Biochemist: The target is the Bacteriophage T5 Orf172 DNA-binding domain-containing protein from Favolaschia claudopus, possibly just one domain of it.

Target sequence: MSPQCAARLLARVARQLPRHQSTRYSTTYTLGRVYNALAARPSRSDRPGLVYWLRMQHRSGLVEWKAGRTDNMQRRLRQWRRQCPGCRITVVDKVRTRYAKKLERCLHLCLKTSDAWKVPSACEACRVLHREKFEVGRFGGITKALNVTRLLRDIVDM

Starting minibinder, 63 residues: MSRDERILYRVRRAAFEGFQRVMEILEPYITDDEYERITESFALVMIRKHQKLRRILERARRR

How does this design sit?

Structural biologist: It uses two helices. On the first, Phe16 lies against target Leu31, Gly32 and Tyr35, while Phe19, Gln20 and Met23 gather around target Thr28. On the second, Ala43, Leu44 and Ile47 cover the target's N-terminal helix, and acidic side chains pair with target Arg8, Arg15 and Arg19. These structures and all the binding outcomes are computed predictions, not measurements.

Biochemist: The first trial combines Met46→Ile and Ile47→Val in the binder. What happens?

Structural biologist: Predicted affinity falls sharply. Met46 only grazes target Tyr35, but Ile47 nestles among target Pro3, Ala6, Ala7 and Tyr35. The shorter valine may underfill that space, though the variant cannot be placed reliably and either replacement could be responsible. The start remains the working design.

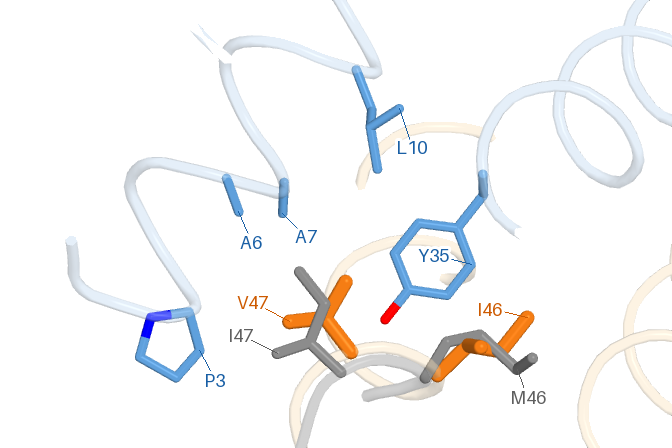
Binder Ile47→Val and Met46→Ile, with old side chains gray, new ones orange, and target Pro3, Ala6, Ala7, Leu10 and Tyr35 blue. In every panel, a dashed line is a polar contact in that particular model; the discussion ignores those that don't recur across predictions.

Biochemist: What about Ala43→Leu, on the second helix?

Structural biologist: Predicted affinity rises. Alanine touches target Ala7 and Leu10; leucine keeps both and also reaches target Ala11 and Leu31. It probably fills a hydrophobic gap between two target helices. Leu43 joins the working design.

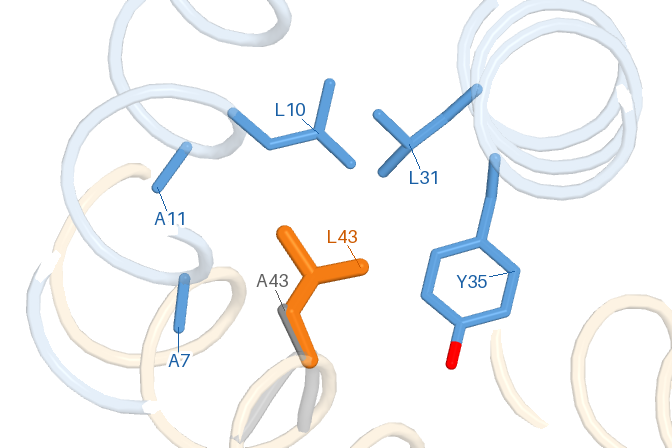
Binder Ala43→Leu among target Ala7, Leu10, Ala11, Leu31 and Tyr35.

Biochemist: And Ala14→Glu with Gln20→Glu, on the first helix?

Structural biologist: Predicted affinity is about unchanged. Binder position 14 has no persistent target contact either way. Glu20, shaped much like glutamine, preserves the hydrogen bond to target Ser26 and the packing against Ser26 and Thr28. Neither replacement is kept.

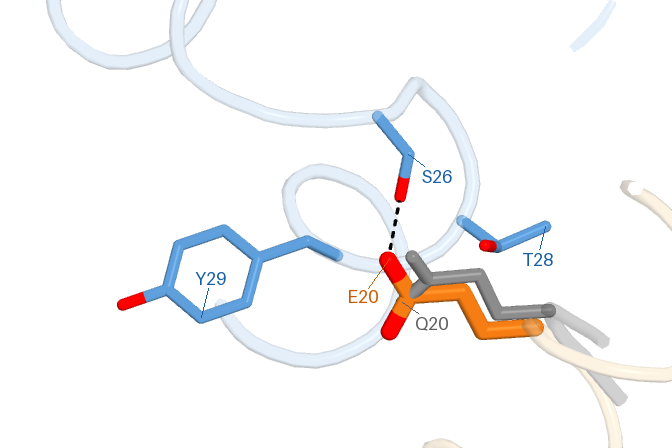
Binder Gln20→Glu beside target Ser26, Thr28 and Tyr29.

Biochemist: How do the binder's Tyr35→Ile and Ile47→Tyr fare together?

Structural biologist: That design is less likely to bind, by the model, and is set aside. Binder Tyr35 rests against target Ala14, Arg15 and Arg19, whereas isoleucine only brushes that Arg19, which also loses its salt bridge to binder Glu27. Tyr47 keeps the same partners as Ile47. That hints at position 35 as the cause, without isolating it.

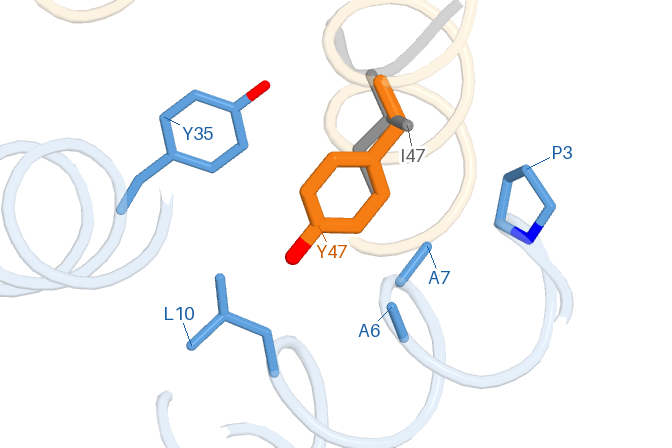
Binder Ile47→Tyr near target Pro3, Ala6, Ala7 and Tyr35.

Biochemist: What does Glu40→Met do alone?

Structural biologist: Predicted affinity decreases, so Glu40 stays. From the second helix, glutamate contacts target Ala7, Arg8 and Ala11; methionine retains only the first two. Losing that packing, or the negative charge beside target Arg8, may account for the decline.

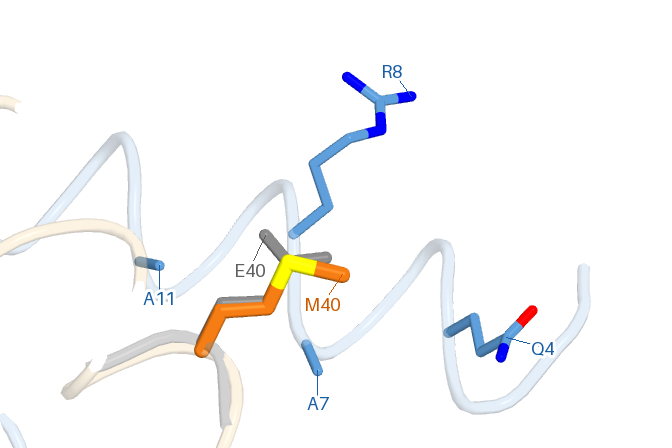
Binder Glu40→Met with target Gln4, Ala7, Arg8 and Ala11.

Biochemist: Suppose Asp32→His comes with Glu40→Leu?

Structural biologist: Predicted affinity falls steeply, and the pair is dropped. Asp32 forms a salt bridge with target Arg19 and Glu40 lies against target Arg8, so this removes two acids facing a positive surface. Poorer charge matching is plausible, but the model gives no dependable arrangement from which to read new contacts.

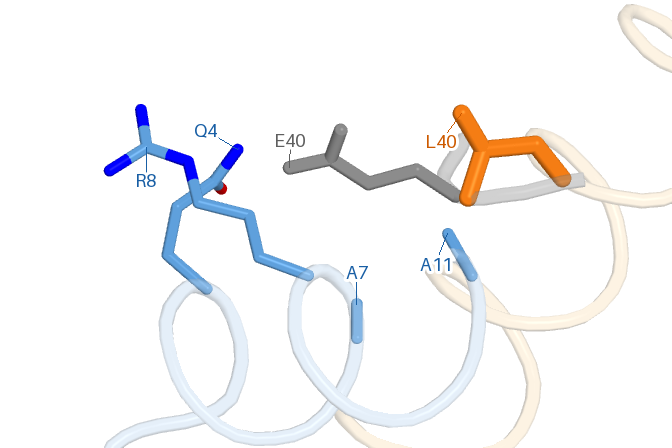
Binder Glu40→Leu with target Gln4, Ala7, Arg8 and Ala11.

Biochemist: Back on the first helix, what follows from Gln20→Phe?

Structural biologist: The design is far less likely to bind, by the model. Phenylalanine cannot make glutamine's hydrogen bond to target Ser26, and it leaves Ser26 and Thr28 for target Leu31. Binder Phe19 also loses target Thr28, and binder Tyr35 loses target Ala14. The rigid ring seems to shift the binder, and Gln20 is retained.

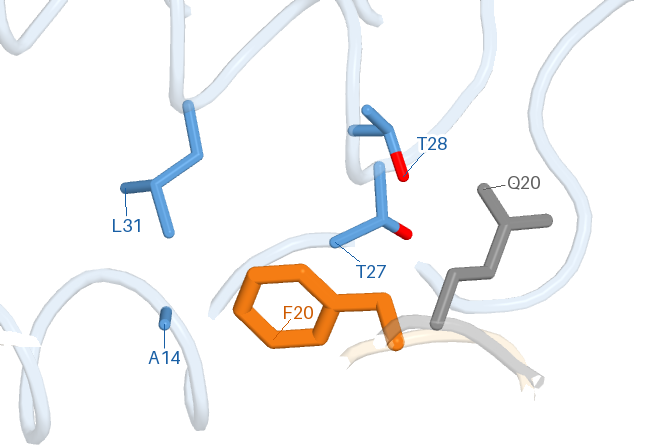
Binder Gln20→Phe, with the old binder laid onto the new pose, near target Ala14, Thr27, Thr28 and Leu31.

Biochemist: And the trial with Phe16→Gln and Asp32→Ala?

Structural biologist: Predicted affinity decreases greatly. Where Phe16 covers target Leu31, Gly32 and Tyr35, glutamine hardly reaches Gly32. Ala32 gives up the salt bridge to target Arg19 and just skims target Arg15, while binder Tyr9 loses target Asn36. Aromatic packing and a charge pair disappear together, so their costs cannot be separated. Neither replacement carries forward.

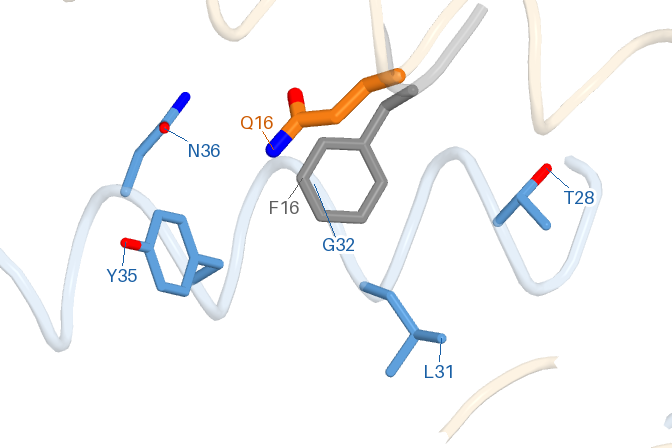
Binder Phe16→Gln facing target Thr28, Leu31, Gly32, Tyr35 and Asn36.

Biochemist: What about Gln20→Arg?

Structural biologist: Predicted affinity holds roughly level, and the working design stays as it is. Arginine still leans on target Thr28 but loses target Ser26, hydrogen bond included. That bond therefore looks dispensable, and its loss alone is unlikely to explain the phenylalanine result.

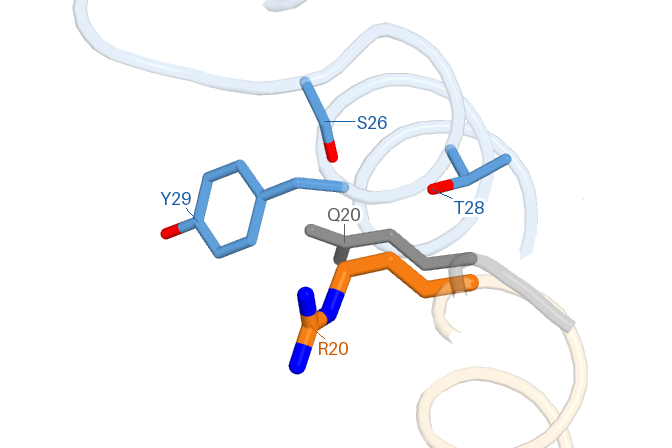
Binder Gln20→Arg beside target Ser26, Thr28 and Tyr29.

Biochemist: One residue earlier in the binder, what does Phe19→Arg give?

Structural biologist: Predicted affinity increases. Both side chains lie against target Thr28, but arginine also hydrogen-bonds to it, so a donor seems to suit this polar spot. Elsewhere, binder Phe16 gains contact with target Thr28, and binder Tyr35 gains a hydrogen bond to target Thr27. The working design now carries Arg19 and Leu43.

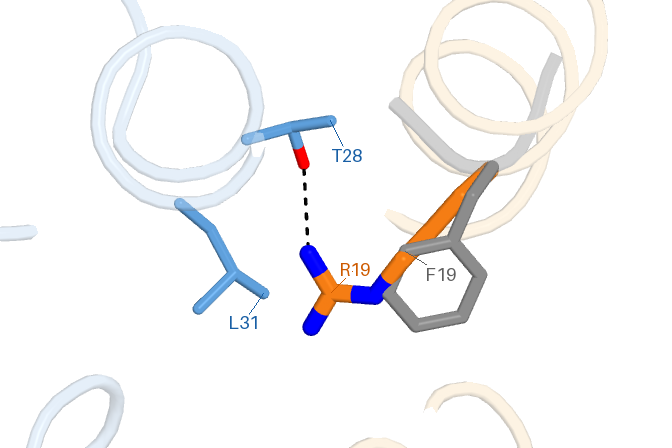
Binder Phe19→Arg next to target Thr28 and Leu31.

Biochemist: How does it respond to Gln20→Tyr with Glu27→Ile?

Structural biologist: Predicted affinity falls a long way, and both are discarded. Tyr20 loses the hydrogen bond to target Ser26 and only grazes target Thr27 and Thr28. Ile27 meets target Arg19 more fully than glutamate does, but binder Arg19 loses target Thr28 and binder Phe16 loses target Tyr35. A ring at position 20 again appears disruptive, although Ile27 may contribute.

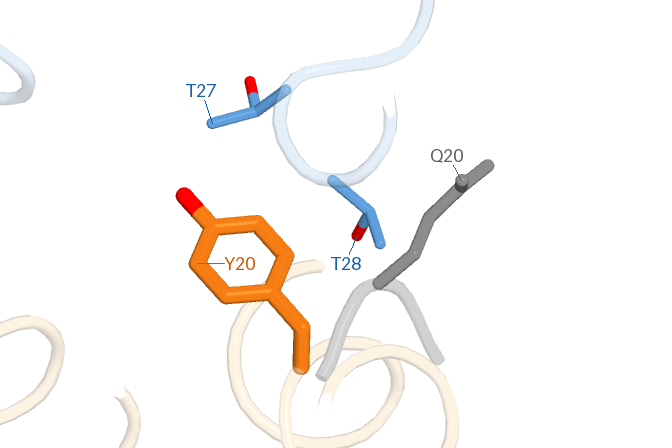
Binder Gln20→Tyr, with the old binder laid onto the new pose, near target Thr27 and Thr28.

Biochemist: And Asp32→Phe with Leu43→Ala?

Structural biologist: By the model, this design is much less likely to bind. It has no trustworthy placement, so only the old contacts are informative. Asp32 pairs with target Arg19, and Leu43 now spans target Ala7, Leu10, Ala11, Leu31 and Tyr35. Alanine presumably reopens that gap, and phenylalanine cannot supply the charge. Asp32 and Leu43 stay.

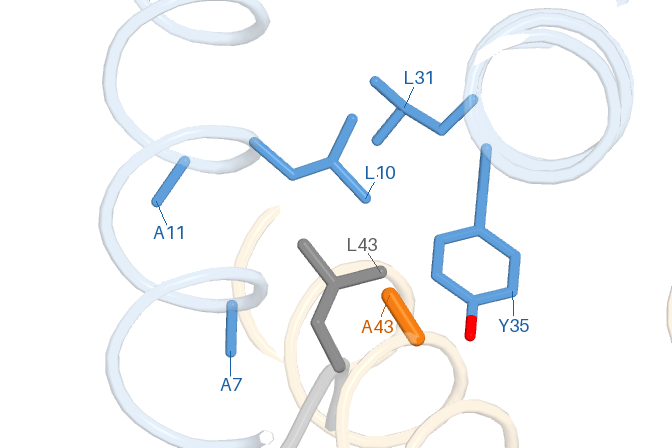
Binder Leu43→Ala among target Ala7, Leu10, Ala11, Leu31 and Tyr35.

Biochemist: What happens when Gln20→Arg accompanies His50→Asp?

Structural biologist: Predicted affinity rises, and both enter the working design. Arg20 lies against target Ser26 and Thr28 without glutamine's hydrogen bond. On the second helix, His50 scarcely meets target Tyr35, whereas Asp50 packs against it and forms a hydrogen bond; the backbone of binder Met46 bonds to it too. A carboxylate suits a tyrosine hydroxyl, and Arg20 made little difference earlier, so Asp50 is the likelier contributor, though it is not tested alone.

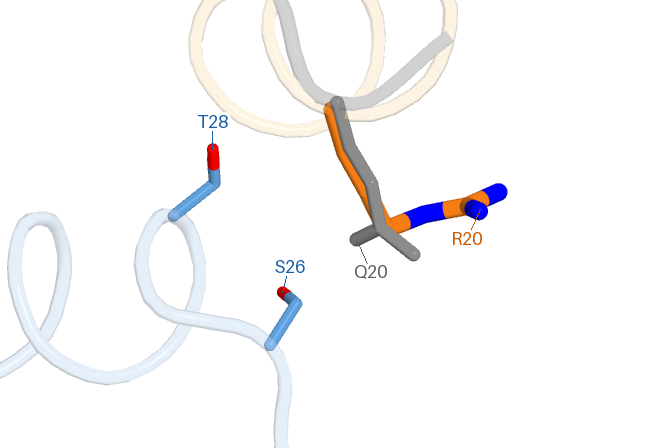
Binder Gln20→Arg beside target Ser26 and Thr28.

Biochemist: What about Tyr35→Phe in the binder?

Structural biologist: There is little change in predicted affinity. Removing the hydroxyl costs the hydrogen bond to target Thr27, but the ring still covers target Ala14, Arg15 and Arg19. Packing seems to be this position's main job. The working design keeps tyrosine.

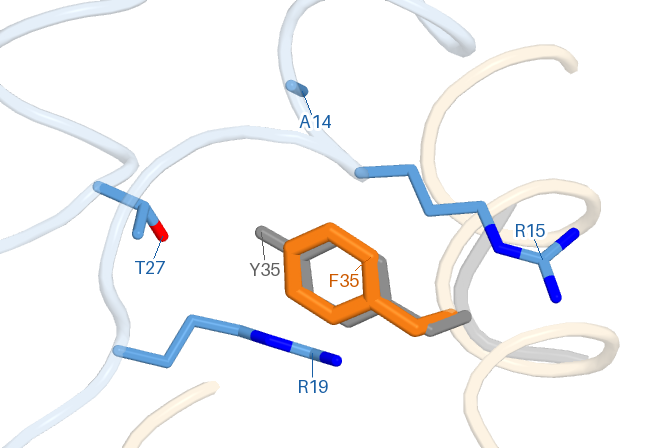
Binder Tyr35→Phe with target Ala14, Arg15, Arg19 and Thr27.

Biochemist: And Asp32→Ser with Glu40→Phe?

Structural biologist: The design is about as likely to bind, by the model, and is not adopted. Ser32 loses the salt bridge to target Arg19 and lightly touches target Arg15. Phe40 keeps target Ala7 and Arg8 and adds Gln4. Extra packing might offset the lost charges. Evidently neither acid is indispensable, so charge alone cannot explain the earlier results at these positions.

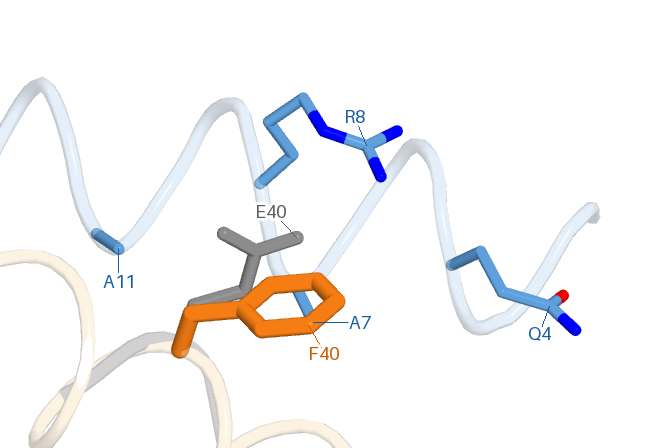
Binder Glu40→Phe with target Gln4, Ala7, Arg8 and Ala11.

Biochemist: What comes of Glu36→Asn and Met46→Arg, both on the second helix?

Structural biologist: Predicted affinity decreases sharply, so neither is kept. Glu36 lies across target Ala11, Arg12 and Arg15, forming salt bridges with both arginines; the shorter, neutral asparagine merely touches Arg15. Arg46 still contacts target Tyr35 but lacks the backbone hydrogen bond. Binder Asp33 also loses its bridge to target Arg15, and binder Arg19 its hydrogen bond to target Thr28. Lost charge pairing is a plausible cause, but the replacements are not separated.

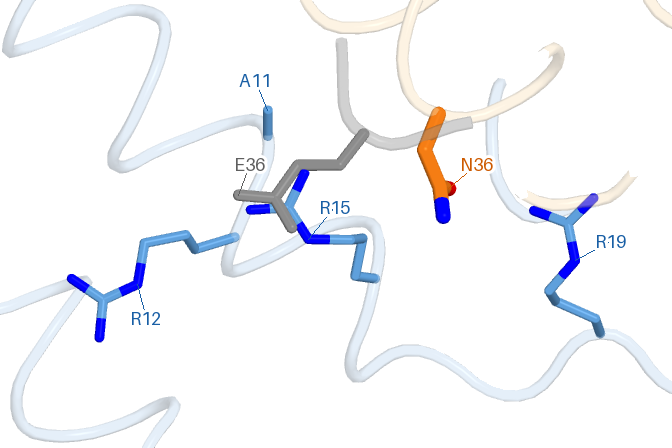
Binder Glu36→Asn facing target Ala11, Arg12, Arg15 and Arg19.

Biochemist: How about Ile47→Arg with Asp50→Lys?

Structural biologist: That variant is far less likely to bind, by the model, and is left behind. Its position on the target is too uncertain to give contacts. Arginine would bring charge into Ile47's largely nonpolar site, and lysine cannot accept a hydrogen bond from target Tyr35 as aspartate can. Either could hurt.

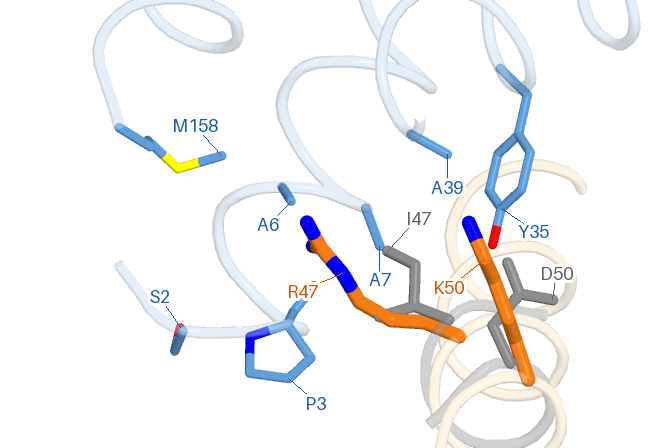
Binder Ile47→Arg and Asp50→Lys, laid onto the earlier design's pose, near target Pro3, Ala6, Ala7, Tyr35 and Ala39.

Biochemist: And Ile47→Glu by itself?

Structural biologist: Predicted affinity falls heavily. Of target Pro3, Ala6, Ala7 and Tyr35, glutamate retains only Pro3. Binder Leu43 also loses target Leu31, Leu44 loses target Pro3, and Met46 loses its backbone bond to target Tyr35. This single replacement suggests that the site needs a hydrophobic side chain, which also helps seat its neighbours. Ile47 stays.

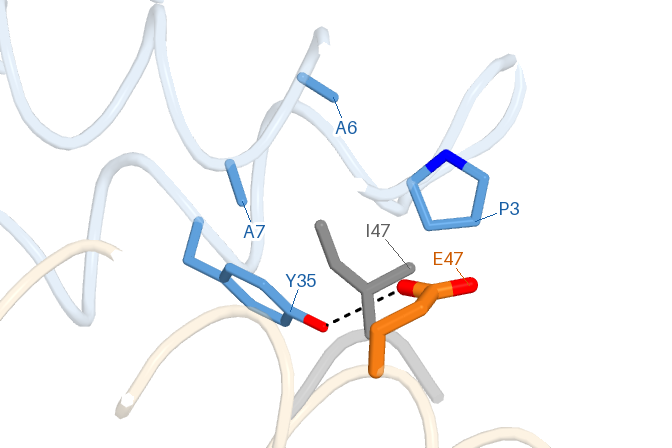
Binder Ile47→Glu near target Pro3, Ala6, Ala7 and Tyr35.

Biochemist: Which design comes out best overall?

Structural biologist: The one carrying Phe19→Arg, Gln20→Arg, Ala43→Leu and His50→Asp. Its predicted affinity is far above the start's, and its interface is modelled with confidence.

Final sequence: MSRDERILYRVRRAAFEGRRRVMEILEPYITDDEYERITESFLLVMIRKDQKLRRILERARRR

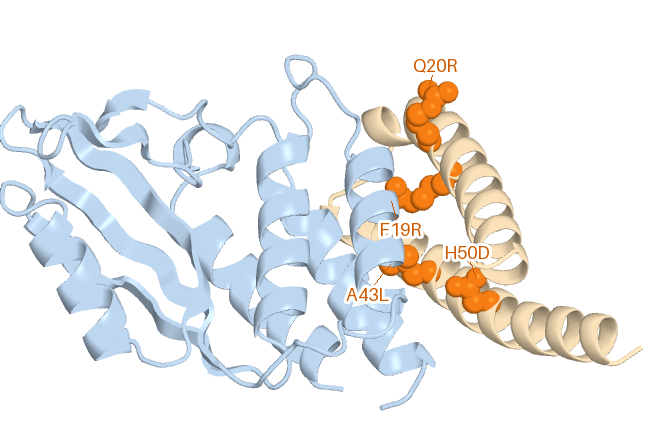
The whole final complex, with the target pale blue, the binder pale orange, and side chains that differ from the start as orange spheres.

Biochemist: So what does this target want from a binder?

Structural biologist: The predictions favor a hydrophobic centre, with binder Leu43 reaching between the target's helices and Ile47 against target Pro3, Ala6, Ala7 and Tyr35. Single replacements support both. Paired replacements also point to aromatic rings at binder position 16, over target Leu31 and Gly32, and at binder position 35, where tyrosine and phenylalanine do about equally well.

Around that centre, they favor polar partners: binder Arg19 hydrogen-bonding to target Thr28 and, less certainly, binder Asp50 meeting target Tyr35 and binder Glu36 pairing with target Arg12 and Arg15. Binder position 20 accepts flexible polar side chains of either charge or none. The binder's acids at 32 and 40 can give way together to serine and phenylalanine, although methionine at 40 fares worse.

The clearest things to avoid in the binder, by these predictions, are an aromatic ring at 20, a side chain as small as alanine at 43, and a charge at 47.